A tyrosine in a loop near the end of the target chain marks one side of this site on FAD assembly factor SdhE from Alphaproteobacteria. A 94-residue minibinder meets it, and the neighbouring helices, with its own first two helices.

Target sequence: MDERRRKILYRASHRGMKEADLMIGGFVAARISELDVPQLDRLESLLDELDMDIMDWVIGRKPVPEQHDHDVFHMLATFKPYDGFV

Starting binder: SEEERKEKLEQFTFFYFRAKNQFKLGILSLEEFINEAVKIAKIYYGDEQAEFLKKLILNKLDKLSKYKGSTDKESIKKQIEIMDDIVEEFLKNQ

Structure prediction before any mutation:
Amino acid sequence: MDERRRKILYRASHRGMKEADLMIGGFVAARISELDVPQLDRLESLLDELDMDIMDWVIGRKPVPEQHDHDVFHMLATFKPYDGFV
Amino acid sequence: SEEERKEKLEQFTFFYFRAKNQFKLGILSLEEFINEAVKIAKIYYGDEQAEFLKKLILNKLDKLSKYKGSTDKESIKKQIEIMDDIVEEFLKNQ
């Protein structure tokens, strides 16, 4: 895994909120190897946002901003971290 | 501990609200939403509590089934109200 993807994974896994670490960190750990360069750009831009805002968008408490209404956000919003718990 | 209990509540509530939003958006069917809620209960509260939630849902199945397959906003709203009431009762026992 290249340095860019390793840094993104570190950022995604060290948010400081348990729900954010599980959802965002889990999504990135599971799917980052499948993302192409434009998707990594969108992911990095999304990770710059506050955890509370990302979480509010995911549960529909706030509308997702147009700039983040894209494939990477929707993959994150439907990622099930708990499906790996058997 | 009390801290662990609060953490479980916060995590369950977040993933329940996410599943509910997916139902509102048509991503999950009613059956899929119900199954997701029970799965989240299993993960955070264990098999016994997941079965308890499943029983609470079964007690309301007639009311939920009245709107099954309906995609209009009012039917979805009523199904959500019923599910929210069930989950509130479930959480009172946690």

All structures, and all gains, losses and ties in binding, are computed rather than measured. Each round mutates the current lead, initially the starting binder. Residues belong to the binder unless marked as the target's.

Round 1 puts glutamine in place of Phe14, which lies in the first helix against target Glu19, Met23, Met55 and Ile59. Taken on its own, the mutation is predicted to disfavor binding strongly. No reliable pose emerges, perhaps because an amide suits this largely nonpolar patch poorly.

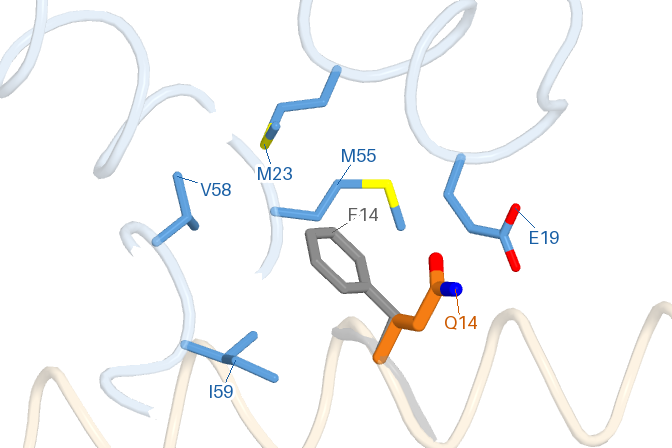
Glutamine (orange) in place of Phe14 (gray), overlaid on the earlier pose, with target Glu19, Met23, Met55 and Ile59 in blue. Throughout, dashed lines are the polar contacts of just the one model drawn; the text follows the consensus of the predictions, so the two can differ.

Round 2 puts glutamine in place of Asn21, which touches target Ile59 and hydrogen-bonds to the backbone of target Val58, and valine in place of Ile43, a second-helix contact of target Tyr82. Against the current lead, the modelled hold is much looser. The binder's placement is uncertain, and either change in side-chain length could be responsible.

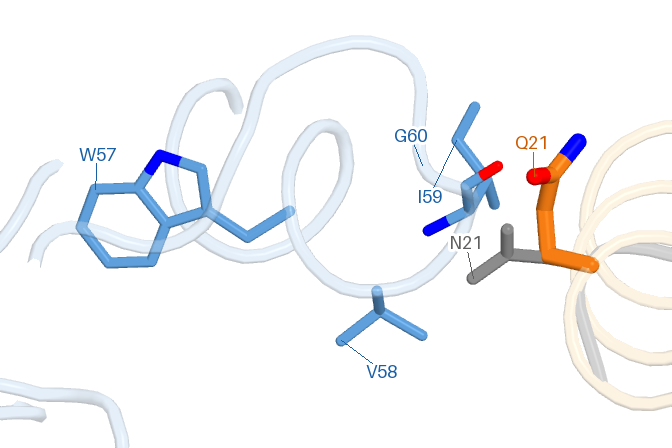
Glutamine in place of Asn21, overlaid near target Val58 and Ile59.

Round 3 places leucine at both Arg18 and Gln22. Both original residues hydrogen-bond to the target backbone at Ala77, and the arginine also bonds to that of target Phe79 and rests against target Val58 and Ala77. In the calculations, the pair appears to compromise binding severely. No dependable complex forms, plausibly because leucine side chains cannot hydrogen-bond.

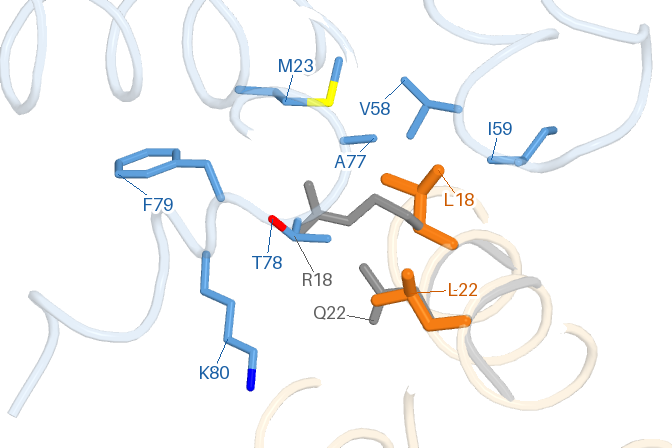
Leucines in place of Arg18 and Gln22, overlaid near target Val58, Ala77 and Phe79.

Round 4 tries lysine in place of Phe15, which contacts target Pro81 and Tyr82, and arginine in place of Phe17, which contacts target Ile59. Carrying both, the design is expected to bind far more weakly. Its pose is unresolved; exchanging rings for charges may cost nonpolar packing, though neither mutation is isolated.

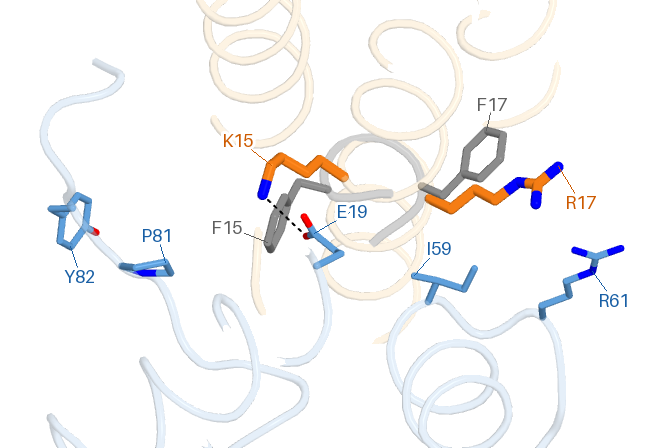
Lysine in place of Phe15 and arginine in place of Phe17, with target Ile59, Pro81 and Tyr82.

Round 5 puts glycine in place of Phe14, over the target's methionines, and tyrosine in place of Ile40, beside target Tyr82. Together they are predicted to disfavor binding heavily. With no trustworthy pose, an emptied patch and crowding by the larger tyrosine are both possible causes.

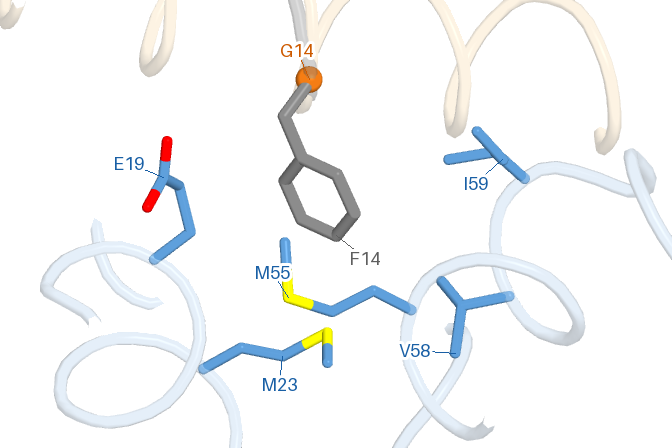
Glycine in place of Phe14, overlaid near target Met23 and Met55.

Round 6 puts phenylalanine in place of the backbone-bonding Arg18 and aspartate in place of Glu36, which forms a salt bridge with target Lys80 and a hydrogen bond with target Tyr82. The computed hold is much firmer, and this variant becomes the current lead. Phe18 nestles among target Met23, Val58, Ala77, Phe79 and Pro81, while Asp36 keeps both polar links on a shorter side chain. Either the wider packing or the less flexible acid could explain the gain.

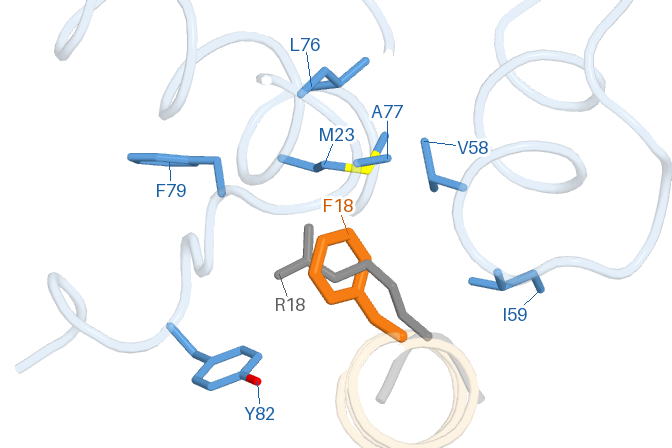
Phenylalanine in place of Arg18, with target Met23, Val58, Ala77 and Phe79.

Round 7 tries glutamate in place of Phe14, on the methionine patch, and phenylalanine in place of Asp36, the partner of target Lys80 and Tyr82. As modelled, the pair appears to impair binding greatly. No clear pose results; an acid near target Glu19 and a forfeited salt bridge may both hurt.

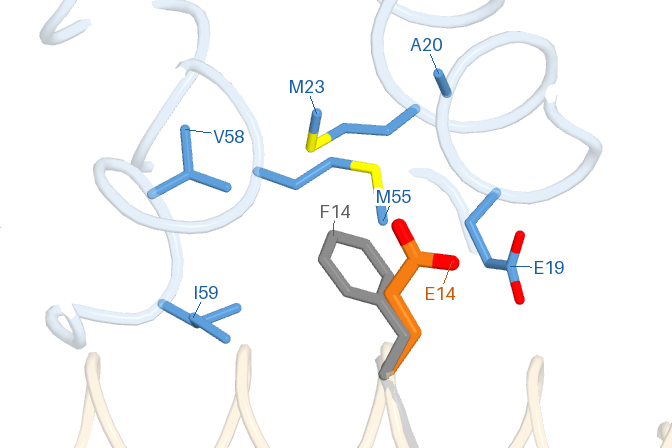
Glutamate in place of Phe14, overlaid near target Glu19, Met23 and Met55.

Round 8 puts methionine in place of Phe15, now touching target Leu22, Pro81, Tyr82 and Phe85, and threonine in place of the salt-bridging Asp36. With these, the design is predicted to be a much weaker binder. Met15 reaches only target Tyr82 and Phe85, and Thr36 makes neither of the aspartate's polar links. Either loss could matter.

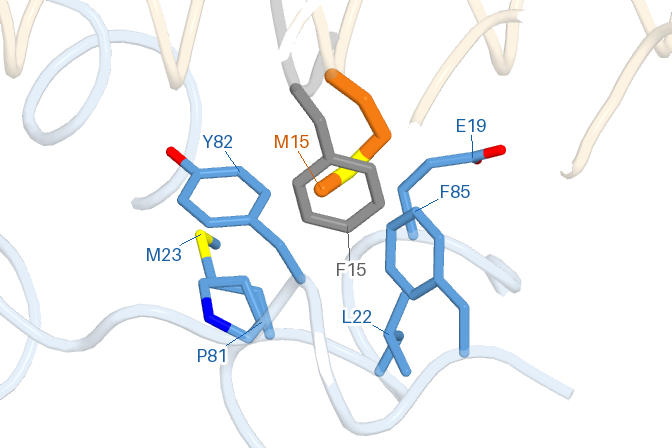
Methionine in place of Phe15, with target Leu22, Pro81, Tyr82 and Phe85.

Round 9 tries tyrosine in place of Phe15, on that same surface, and isoleucine in place of Phe17, against target Ile59. Taken together, they are computed to disfavor binding sharply. Tyr15 loses target Leu22, while Ile17 retains its contact. The hydroxyl may fit poorly, but these small shifts do not clearly explain so large a drop.

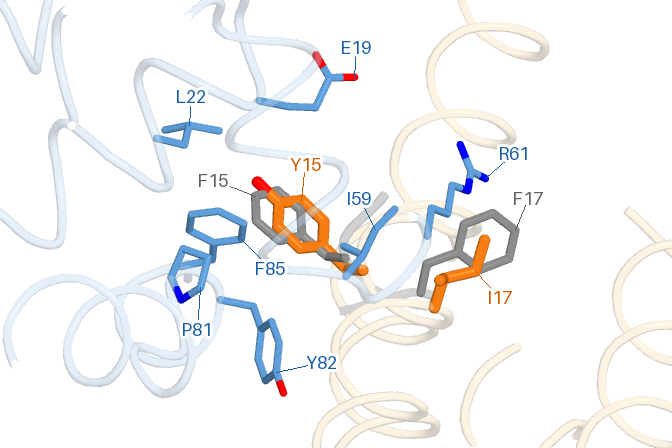
Tyrosine in place of Phe15 and isoleucine in place of Phe17, with target Leu22, Ile59 and Tyr82.

Round 10 puts tyrosine in place of Asn21, which bonds to the backbone of target Val58. The predicted hold is about level with that of the current lead, which stays. The ring lies along target Val58, Ile59 and Gly60, perhaps compensating for the missing hydrogen bond.

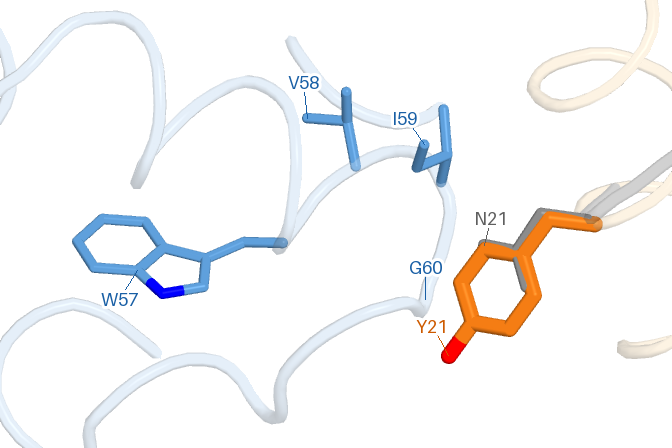
Tyrosine in place of Asn21, with target Val58, Ile59 and Gly60.

Round 11 tries serine in place of Asn21, beside target Val58 and Ile59. In the model, this appears to weaken binding substantially. Ser21 touches only target Ile59, and Phe14 and Phe18 also lose some packing. Serine seems too short to engage target Val58 by either bonding or bulk.

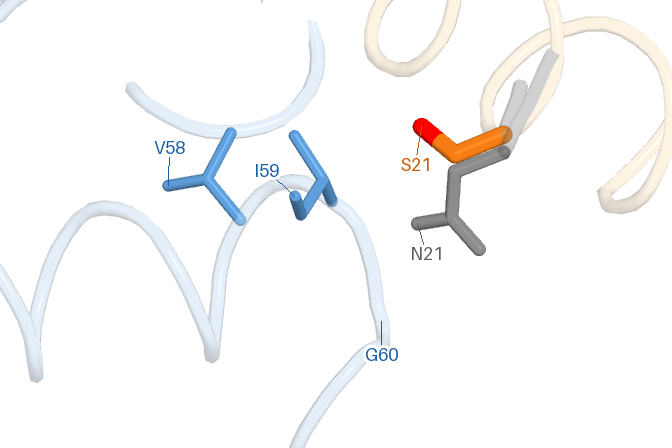
Serine in place of Asn21, with target Val58, Ile59 and Gly60.

Round 12 puts lysine in place of Phe17, on target Ile59, and arginine in place of Phe18, in the hollow around target Met23 and Phe79. Carrying both, the design is expected to bind more strongly, and it becomes the current lead. Lys17 keeps its contact despite nearing the like charge of target Arg61. Arg18 touches target Met23 and Val58 and hydrogen-bonds to the target backbone at Leu76, Ala77 and Phe79. These bonds may help, although the two mutations' contributions cannot be separated.

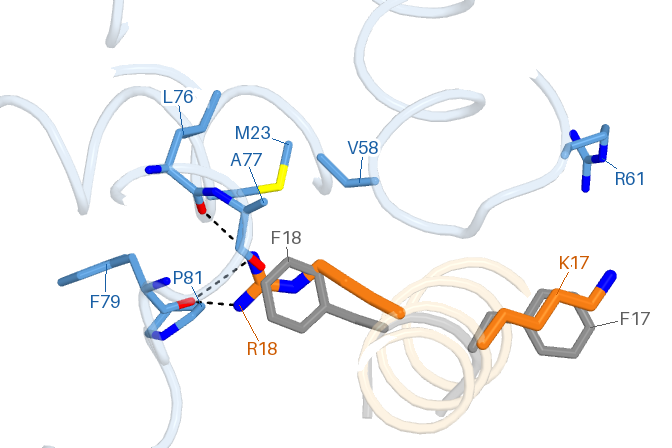
Lysine in place of Phe17 and arginine in place of Phe18, with target Arg61, Leu76, Ala77 and Phe79.

Round 13 tries tyrosine in place of Arg18, the donor of those bonds, and glutamate in place of Asp36, paired with target Lys80. Jointly they are predicted to disfavor binding strongly. Tyr18 packs broadly and keeps backbone bonds except that to target Ala77, while Glu36 makes no salt bridge here. Poorer polar pairing at either position may be the cause.

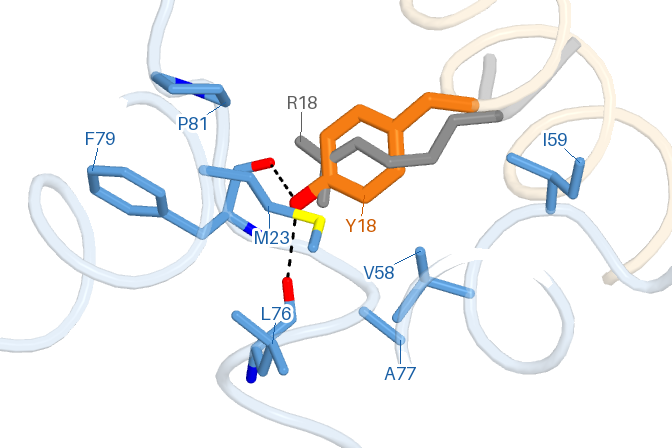
Tyrosine in place of Arg18, with target Leu76, Ala77 and Phe79.

Round 14 puts tyrosine in place of Glu7, which forms a salt bridge from early in the first helix to target Lys18. Judged against the current lead, the modelled hold is far looser. Tyr7 still touches the lysine, suggesting that the charge is what counts.

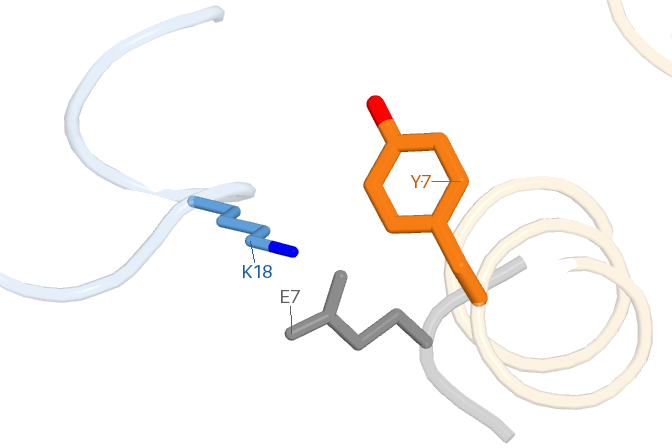
Tyrosine in place of Glu7, with target Lys18.

Round 15 puts arginine in place of Glu10, which sits close to target Glu19. In the calculations, the mutation appears to boost binding, and it is carried forward. Arg10 forms a salt bridge with that glutamate, probably turning repulsion into attraction.

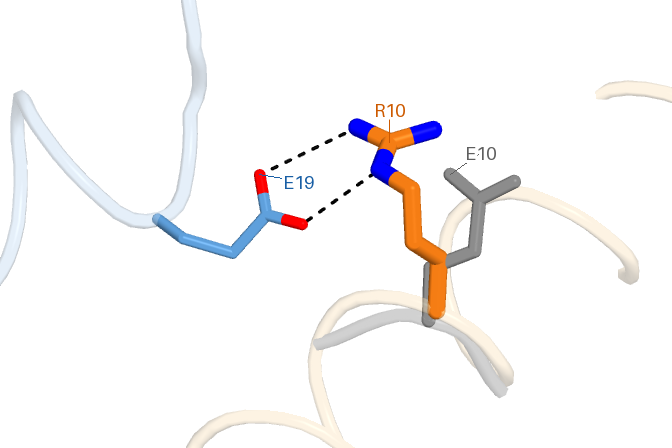
Arginine in place of Glu10, with target Glu19.

Round 16 tries lysine in place of Phe14, which covers target Glu19, Met23, Met55, Val58 and Ile59. With it, the design is expected to bind far less well. No credible pose is found, suggesting that a charge complementary to target Glu19 cannot replace the ring's packing.

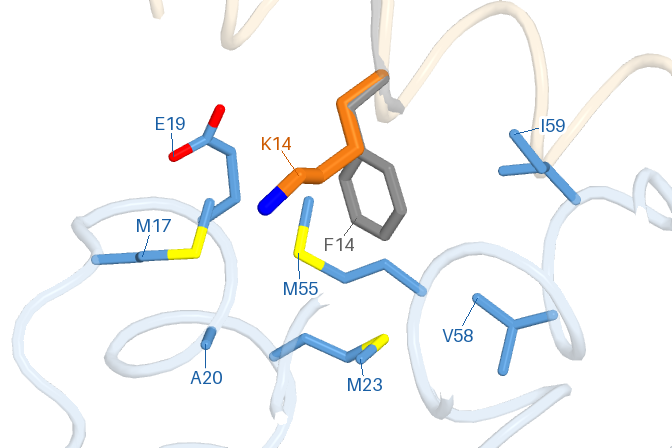
Lysine in place of Phe14, overlaid near target Glu19, Met23 and Met55.

Round 17 puts asparagine in place of Phe14, on the same patch, and phenylalanine in place of Asp36, beside target Lys80 and Tyr82. In combination they are computed to disfavor binding greatly. The pose is uncertain, possibly because each new side chain has the opposite polarity to the one it replaces.

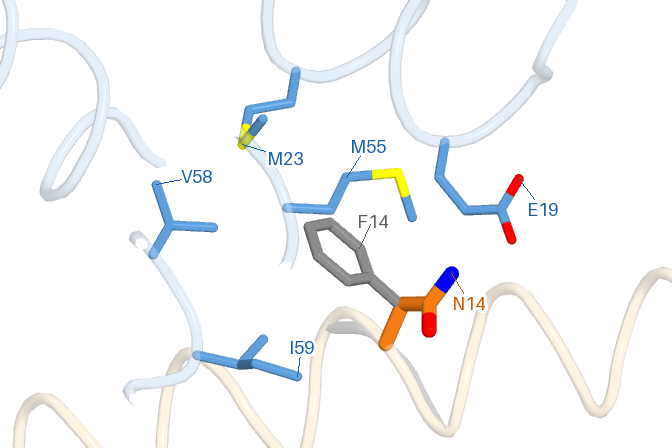
Asparagine in place of Phe14, overlaid near target Met23, Met55 and Ile59.

Round 18 tries arginine in place of Phe14 and serine in place of Asn21, both contacts of target Val58 and Ile59. The predicted hold is much looser. No settled pose emerges; serine alone was costly earlier, and removing the ring probably adds to the damage.

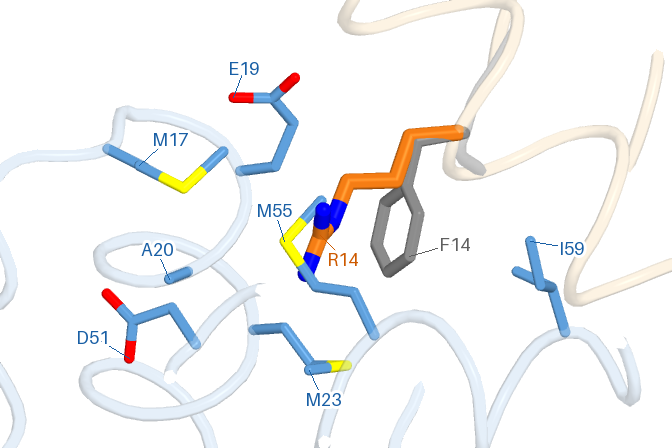
Arginine in place of Phe14, overlaid near target Glu19, Met23 and Met55.

Round 19 puts glutamate in place of Gln11, against target Lys18 and Glu19, and in place of Ser65, a third-helix residue with no lasting target contact. As modelled, the pair appears roughly neutral, and it is not kept. Glu11 touches the same oppositely charged neighbours, whose effects may cancel, and Glu65 gains no steady contact.

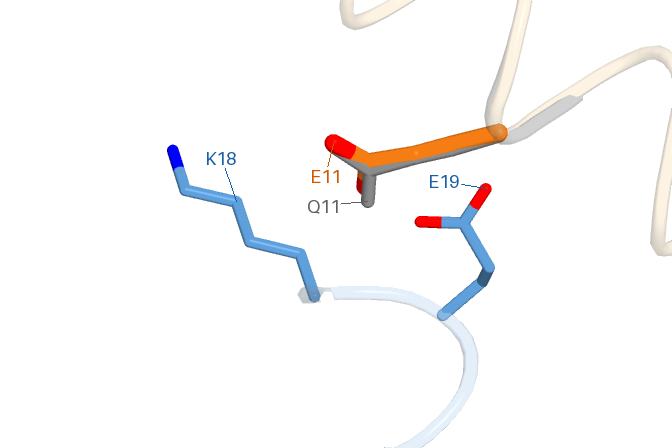
Glutamate in place of Gln11, with target Lys18 and Glu19.

The best design of the series is that of round 15: SEEERKEKLRQFTFFYKRAKNQFKLGILSLEEFINDAVKIAKIYYGDEQAEFLKKLILNKLDKLSKYKGSTDKESIKKQIEIMDDIVEEFLKNQ

It carries arginine in place of Glu10, lysine in place of Phe17 and aspartate in place of Glu36. It is predicted to bind far better than the starting binder, with a confidently modelled interface.

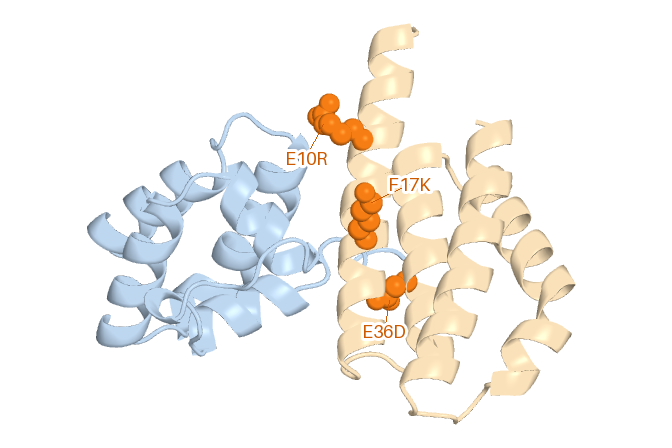
The final complex, with the target pale blue, the binder pale orange and the side chains that differ from the start as orange spheres.

The predictions favor a first helix with Phe14 on the patch around target Met23 and Met55, and Phe15 against target Leu22 and Pro81. Arg18 and Gln22 supply hydrogen bonds to the target backbone, although phenylalanine also serves at position 18 alongside Asp36. Position 21 suits asparagine or tyrosine, which both reach target Val58, and position 17 accepts lysine. On the second helix, Lys39, Ile40 and Ile43 surround target Tyr82.

Around this core, the predictions favor complementary charges: Glu7 for target Lys18, Arg10 for target Glu19 and Asp36 for target Lys80. They argue most directly against lysine at binder position 14, serine at 21 and tyrosine at 7. Glutamine at 14 also fares poorly alone. On the less certain evidence of paired mutations, they discourage other polar residues or glycine at 14, replacing Phe15, and removing the acid at 36.